Side-chain replacements in a minibinder against the 3-isopropylmalate dehydratase small subunit

A helical aspartate, flanked by isoleucine and leucine, places a negative charge among nonpolar side chains at this site on the 3-isopropylmalate dehydratase small subunit from Betaproteobacteria. The binder is a helical protein of 77 residues. All structures and outcomes here are computed predictions about the interface, not measurements.

Target sequence: MIFQGNVQKLGDSVDTDTMVAGRYLSLIDPADIAKHIFEEVDPGFVGRVKPGDIIVAGRNFGCGSGREQAPFGLKALGIACIVAESFSRTFYRMAIDLGLPIIISPEVARAAQQDQAIEVDTVTGKVLVDGREYHAEPLPAFIQEIIDMGGVTPWVKQELQRRHASAAVSAA

Starting binder sequence: MKEKEKLEKLEKLFKEKPEKFLDILKESLKKTLKILKASGKIKEDPDELIKEMIIYFKENPEKALELFKQYDKANKI

This is the structural model for those sequences.
């Protein structure tokens, strides 16, 4: 898949506690969570994001207590993809589970700046920043399937339906 | 070299202790299932759906291992 947008530049050790304040953890709808992303440390962030924008961050993105509301809120806000030097284990797993594309690229993380145009090809690992080419590790085919389906849950449900259809054919 | 050794170690540990890995996967997926249910994205009971999903990964251990290989990339700092 190819994602295009503008860079939303963030730093190192951006934690999920900063992404979503504790008082919002009872919110149900991801669209409601999205309204409060970074509210306590950068209240203008939500207003600056355009659908399709790509977060570019430094080391250990998504650290802290592992608030699952954070990746849901980011996806609902319209963040199409996250590129970082590295991700915390918990955040990385949650992003895969919910089909939020995540790309490891130290060179893009160091080079990209706020508001630059960015294009990420998750199949080839090609990244363009203001037309300049960088490289990231491509997503493996299985992970790309999961992201295309919108996460691990919808992917498994489709597999279970496929098995039911195959079993019905073999009953003859 | 070190990446290949890490993957071989992961594969060996997965074969020795598959239930431990399935428990980790279960806990990870439960977090996303709770929000999916609460927001109306799924109609199934999260506690029942997670059982079906874990059974799927027990029956398809190669898929579970592929998922864990990707999960493990987050530890590269």
């Amino acid at each position: 898949m190819i994602f295009q947008g503008n860079v939303q530049k963030l730093g190192d050790s951006v934690d999920t506690d900063t992404m979503v304040a504790g008082r919002y953890l009872s919110l149900i709808d991801p669209a409601d969570i999205a309204k409060h992303i970074f509210e306590e440390v950068d209240p203008g962030f939500v207003g600056r994001v355009k659908p399709g924008d790509i977060i570019v961050a430094g080391r250990n993105f998504g650290c802290g207590s592992g608030r699952e509301q954070a990746p849901f809120g980011l996806k609902a806000l319209g963040i199409a993809c996250i590129v970082a030097e590295s991700f915390s284990r918990t955040f990385y797993r949650m992003a895969i589970d919910l089909g939020l594309p995540i790309i490891i690229s130290p060179e893009v993380a160091r080079a990209a700046q706020q508001d630059q145009a960015i294009e990420v090809d998750t199949v080839t690992g090609k990244v363009l920043v203001d037309g300049r080419e960088y490289h990231a590790e491509p997503l493996p085919a299985f992970i790309q399937e999961i992201i295309d389906m919108g996460g691990v849950t919808p992917w498994v449900k489709q597999e279970l339906q496929r098995r039911h259809a195959s079993a019905a054919v073999s009953a003859a | 070299m070190k990446e290949k050794e890490k993957l071989e170690k992961l594969e060996k540990l997965f074969k020795e202790k598959p239930e431990k890995f399935l428990d980790i996967l279960k806990e990870s997926l439960k977090k996303t299932l709770k929000i999916l249910k609460a927001s109306g994205k799924i109609k199934e009971d999260p506690d029942e759906l997670i059982k079906e999903m874990i059974i799927y990964f027990k029956e398809n251990p190669e898929k579970a291992l592929e998922l864990f290989k990707q999960y493990d990339k987050a530890n590269k700092i």

Each trial makes replacements in the parent sequence, meaning the best binder design up to that point.

Trial 1. The replacements are I to T at position 35, which contacts target E68, Q69 and F72, and S to A at position 39, which contacts target P30. Introduced into the parent sequence, they produce a large loss in predicted binding. No reliable bound arrangement emerges, so contacts cannot explain the loss.

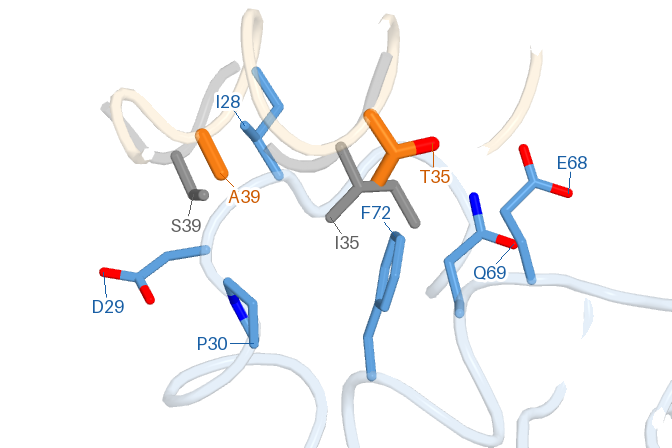
I to T at position 35 and S to A at position 39 near target P30, E68, Q69 and F72, with old side chains gray, new ones orange and target residues blue. Each close-up shows one of several predicted models, with close polar atoms joined by dashes; the description keeps to bonds found in a majority of the models.

Trial 2. I to V at position 35, beside target E68, Q69 and F72, accompanies M to F at position 53, beside target V152, T153 and V156. The predicted effect on binding is a reduction. V35 loses target Q69 and F53 loses target V152, suggesting that nonpolar character alone does not ensure a fit.

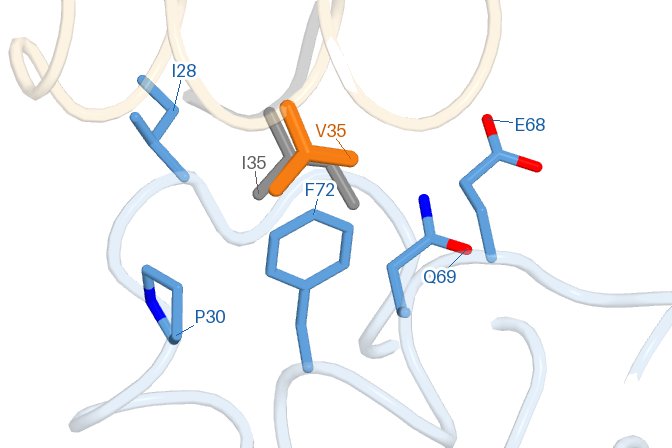
I to V at position 35, with target E68, Q69 and F72.

Trial 3. Y to M at position 56 removes a ring that contacts target W155, V156 and L160 and hydrogen-bonds to E159. K to R at position 73 alters the salt-bridge partner of target E137. Versus the parent sequence, this variant is predicted to bind far worse. R73 keeps the bridge, while M56 reaches target R163 but loses V156 and the hydrogen bond, making it the likelier cause.

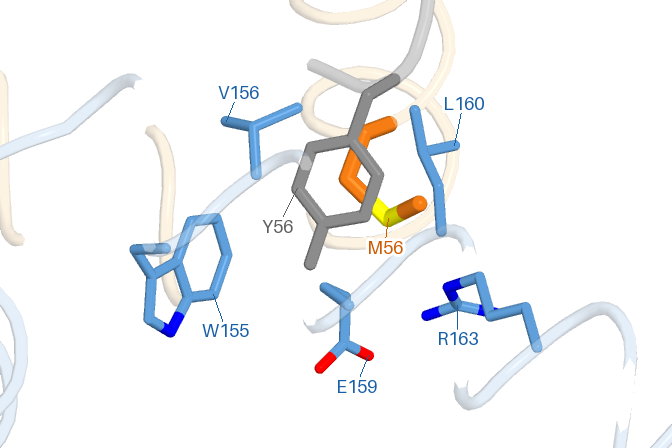
Y to M at position 56, with target W155, V156, E159 and L160.

Trial 4. L to K at position 33, against target T153, comes with Y to F at position 71, which lies against target R93 and I96 and hydrogen-bonds to D97. The pair is expected to impair binding greatly. K33 makes no lasting contact, and F71 keeps its packing but lacks the hydroxyl for target D97. Either loss could be responsible.

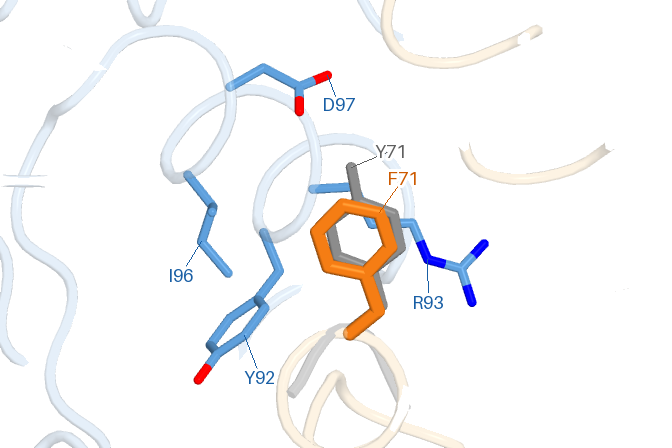
Y to F at position 71, with target R93, I96 and D97.

Trial 5. This trial combines E to T at position 52, Y to F at position 56 and A to S at position 74. The old residues respectively graze target L160, cover the helix around target E159, and touch target R89 and Y92. Predicted binding worsens. T52 gains packing, but F56 cannot hydrogen-bond to target E159 and S74 loses target R89, which may outweigh that gain.

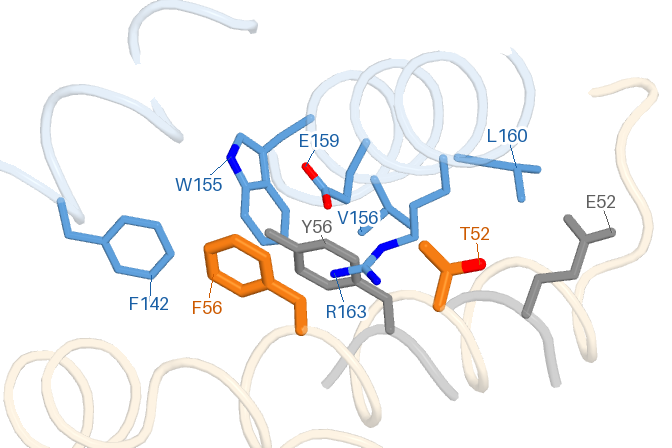
Y to F at position 56 and E to T at position 52, with target W155, E159 and L160.

Trial 6. I to L at position 35, facing target E68, Q69 and F72, is paired with E to W at position 66, facing target F142. Carrying both, the modelled complex appears far less stable. The binder cannot be placed reliably, leaving the cause unresolved.

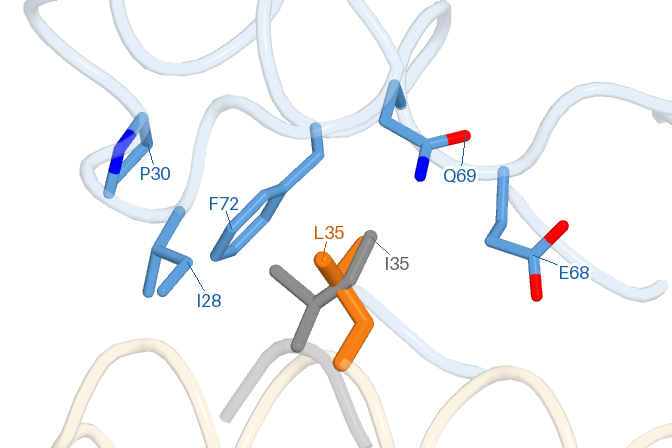
I to L at position 35, with target E68, Q69 and F72.

Trial 7. F to Y at position 21, which has no persistent target contact, joins M to Q at position 53, against target V152, T153 and V156. Together they produce essentially no net change in predicted binding. Y21 stays out of contact, and Q53 trades packing on target V152 for a hydrogen bond to T153, plausibly an even exchange. Neither is retained.

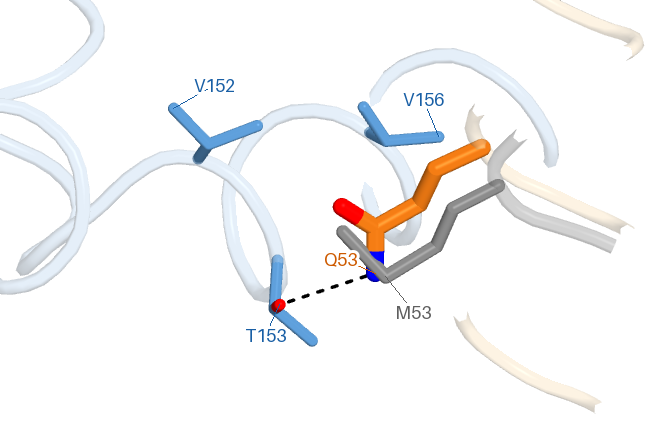
M to Q at position 53, with target V152, T153 and V156.

Trial 8. The replacements are L to V at position 49, Y to N at position 71 and K to Y at position 73. The old residues respectively meet target K157, the R93–I96–D97 patch and E137. The predicted effect on binding is a large reduction. Without a dependable model of the complex, the loss cannot be assigned, although tyrosine cannot reproduce lysine's salt bridge.

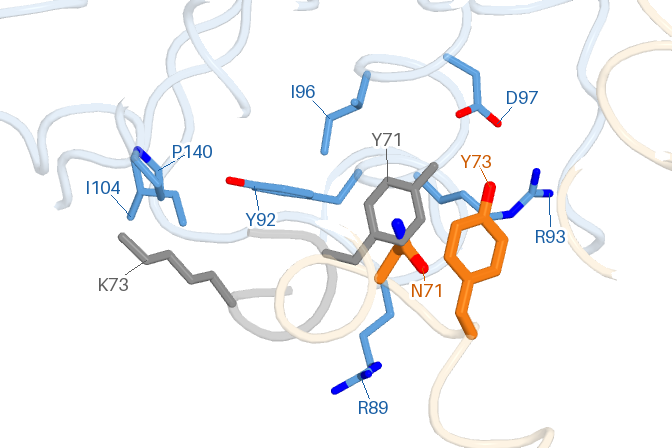
Y to N at position 71 and K to Y at position 73, with target Y92, R93, I96 and D97.

Trial 9. A to G at position 74, against target R89 and Y92, accompanies K to D at position 76, which grazes target E137. This variant is predicted to bind better and becomes the parent sequence. The G74 backbone hydrogen-bonds to target R89, and D76 forms a salt bridge with it. A more flexible, more acidic loop probably suits this arginine, though the two contributions are not separated.

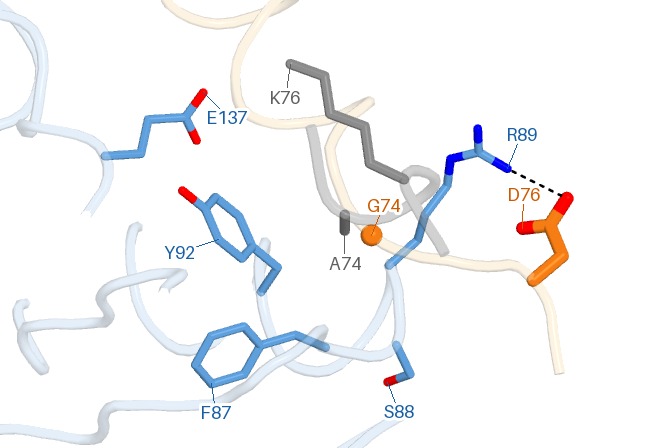
A to G at position 74 and K to D at position 76, with target R89, Y92 and E137.

Trial 10. K to L at position 41, against target F72, comes with N to W at position 75, which hydrogen-bonds to target N60 and S86 and pairs its backbone with those of F87 and R89. The combination is expected to impair binding. L41 keeps its contact, but W75 only brushes target F87 and R89, suggesting that its bulk disrupts the polar network.

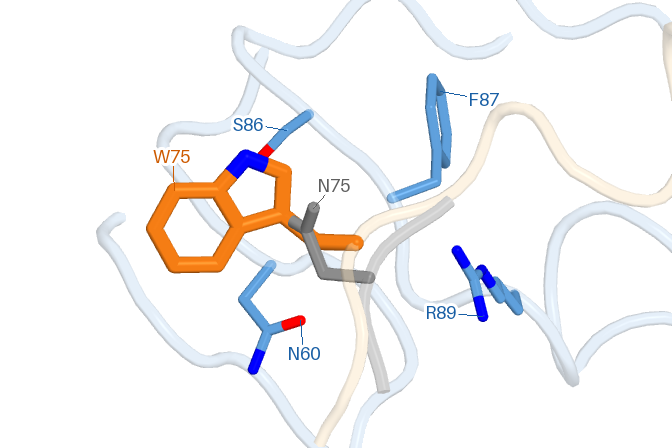
N to W at position 75, with target N60, S86, F87 and R89.

Trial 11. E to L at position 44, salt-bridged to target K157, is paired with L to A at position 49, now against target T153. Predicted binding worsens sharply. L44 touches target K157 without pairing its charge, and A49 only grazes target V156. Lost charge attraction and lost packing may both contribute.

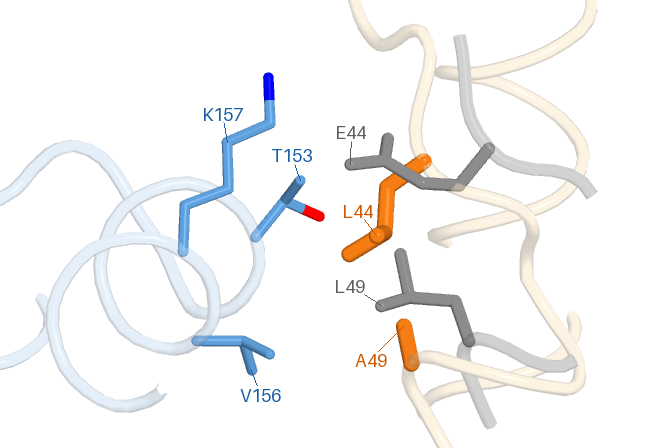
E to L at position 44 and L to A at position 49, with target T153, V156 and K157.

Trial 12. This trial combines S to Y at position 39, K to D at position 63 and I to N at position 77. S39 now contacts target I28 and F72, K63 contacts target F142 and W155, and I77 brushes target N60, C63 and S88. Carrying all three replacements, the modelled complex appears far less stable. Y39 keeps the same partners, N77 remains marginal and D63 loses target W155, changes that only partly explain so large a loss.

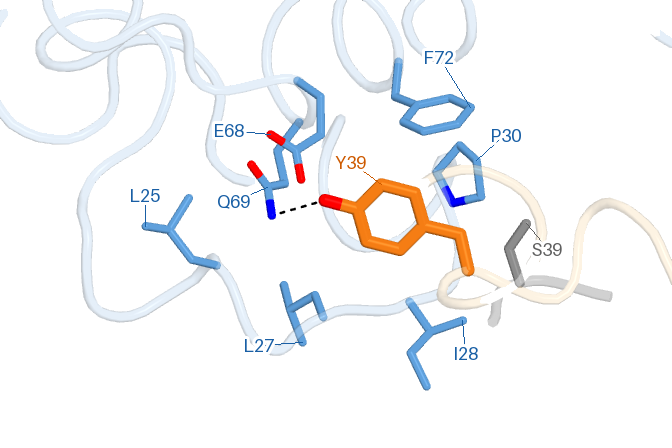
S to Y at position 39, with target I28, P30 and F72.

Trial 13. The replacements are I to V at position 42, which grazes target T153; M to Q at position 53, against target V152, T153 and V156; and K to H at position 63, against target F142 and W155. They produce a gain in predicted binding, and all three enter the parent sequence. V42 has no lasting contact, Q53 hydrogen-bonds to target T153, and H63 keeps both aromatic partners. Because Q53 appears in the neutral pair of trial 7, ring packing by H63 is a plausible but unisolated contributor.

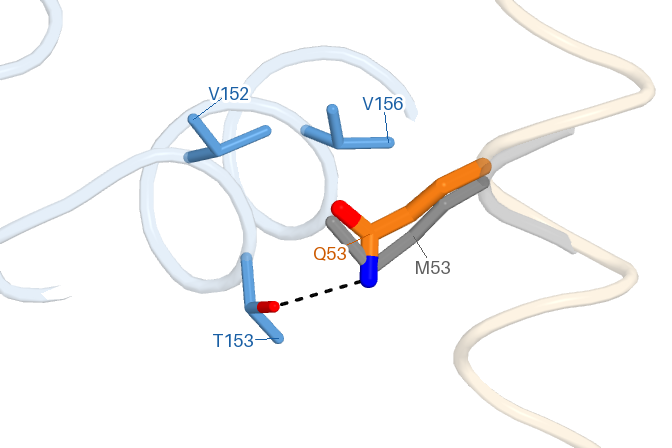
M to Q at position 53, with target V152, T153 and V156.

Trial 14. L to G at position 33, against target T153, accompanies D to E at position 76, which lies against target R89 in a salt bridge. The predicted effect on binding is a reduction. G33 loses its contact and may loosen its helix, while E76 keeps the bridge without the close packing.

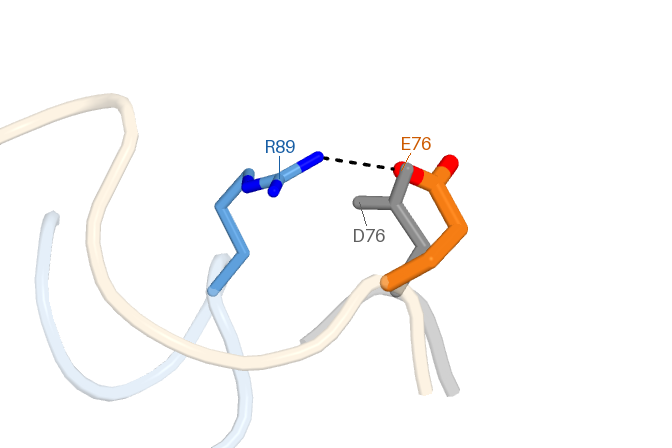
D to E at position 76, with target R89.

Trial 15. E to V at position 44, the partner of target K157, joins F to Y at position 57, against target V152 and V156. Versus the parent sequence, this variant is predicted to bind far worse. V44 loses the salt bridge, and Y57 retains only target V156. The missing charge may matter, as may a hydroxyl beside a nonpolar surface.

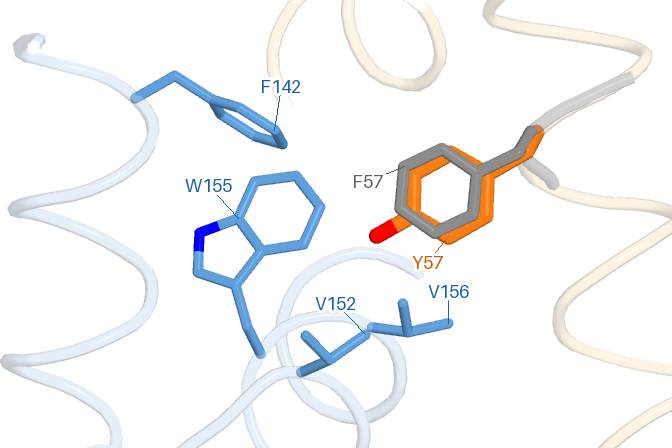
F to Y at position 57, with target V152, W155 and V156.

Trial 16. Y to E at position 71, against target R93, I96 and D97, comes with D to S at position 76, bridged to target R89. The pair is expected to impair binding severely. E71 forms a salt bridge with target R93 but gives up I96 and D97, and S76 makes no lasting contact. The new bridge apparently cannot offset these losses.

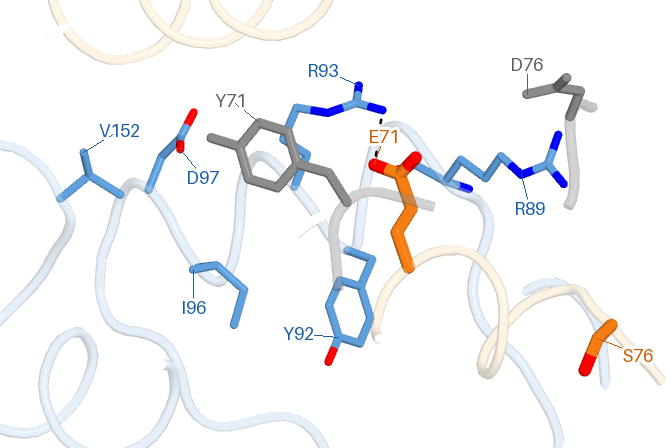
Y to E at position 71 and D to S at position 76, with target R89, R93, I96 and D97.

Trial 17. K to L at position 31, which touches target E68 and hydrogen-bonds to the G66 backbone, accompanies E to S at position 52, against target L160. Predicted binding roughly holds, and the parent sequence is kept. L31 only brushes target E68 and S52 has no persistent contact, suggesting that the original contacts contribute little.

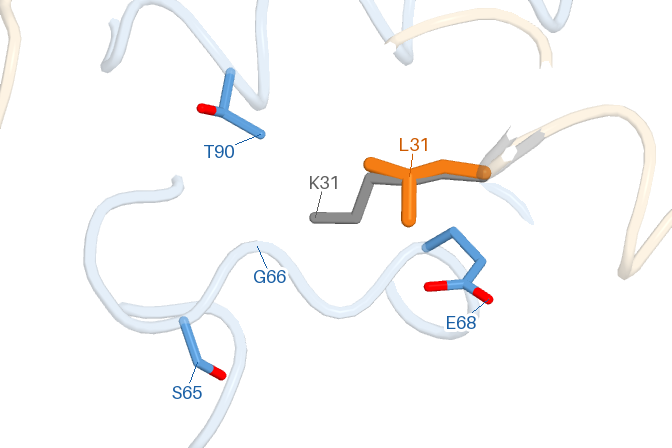
K to L at position 31, with target G66 and E68.

Trial 18. K to N at position 31, beside target G66 and E68, is paired with L to F at position 36, against target F72 and L98. Carrying both, the modelled complex appears less stable. N31 retains only target E68, while F36 keeps both partners. Binder T32 loses its contact with target M94 and its hydrogen bond to D97, perhaps because the larger ring shifts the helix.

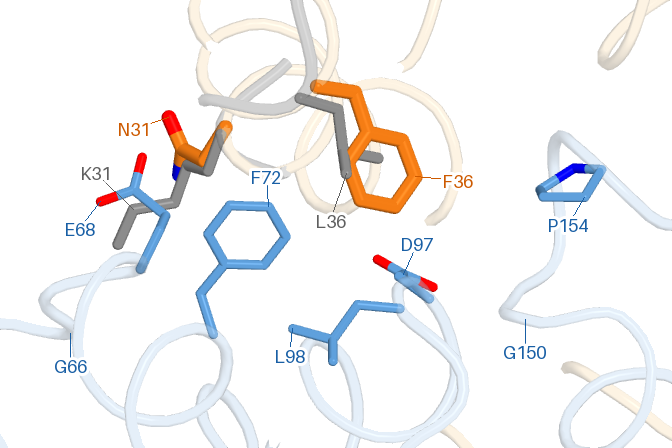
L to F at position 36 and K to N at position 31, with target G66, E68, F72 and L98.

The best design is that of trial 13, carrying V42, Q53 and H63 along with G74 and D76 from trial 9. It is predicted to bind far better than the starting design, and its interface is modelled with confidence.

Final binder sequence: MKEKEKLEKLEKLFKEKPEKFLDILKESLKKTLKILKASGKVKEDPDELIKEQIIYFKENPEHALELFKQYDKGNDI

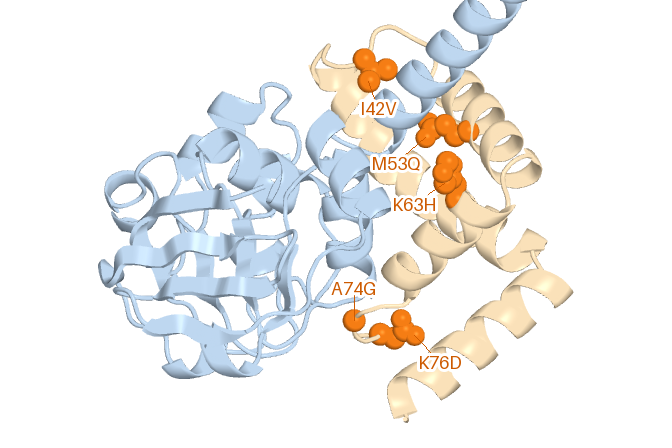
The final complex, with the target pale blue, the binder pale orange and side chains that differ from the start as orange spheres.

The predictions favor a binder with helical packing flanked by matched charges. Tyrosine at binder position 71 covers target R93 and I96 and hydrogen-bonds to D97, which binder S28 and T32 also engage. Aliphatic binder residues I35 and L36 suit target F72, while L33 and L49 suit target T153, where Q53 adds a hydrogen bond. Rings at binder positions 56, 57 and 63 cover the surface formed by target F142, V152, W155 and V156. Target R89 is best served by a loop with glycine at 74, asparagine at 75 and aspartate at 76; target K157 pairs with an acid at 44, and target E137 with a base at 73.

Because every trial combines replacements, these preferences remain inferences. Binder positions 31 and 52 appear comparatively tolerant. The predictions disfavor designs that reshape I35, replace Y56 or Y71, remove the charge at 44, shorten the leucines at 33 or 49, or put large rings at 36, 39 or 75.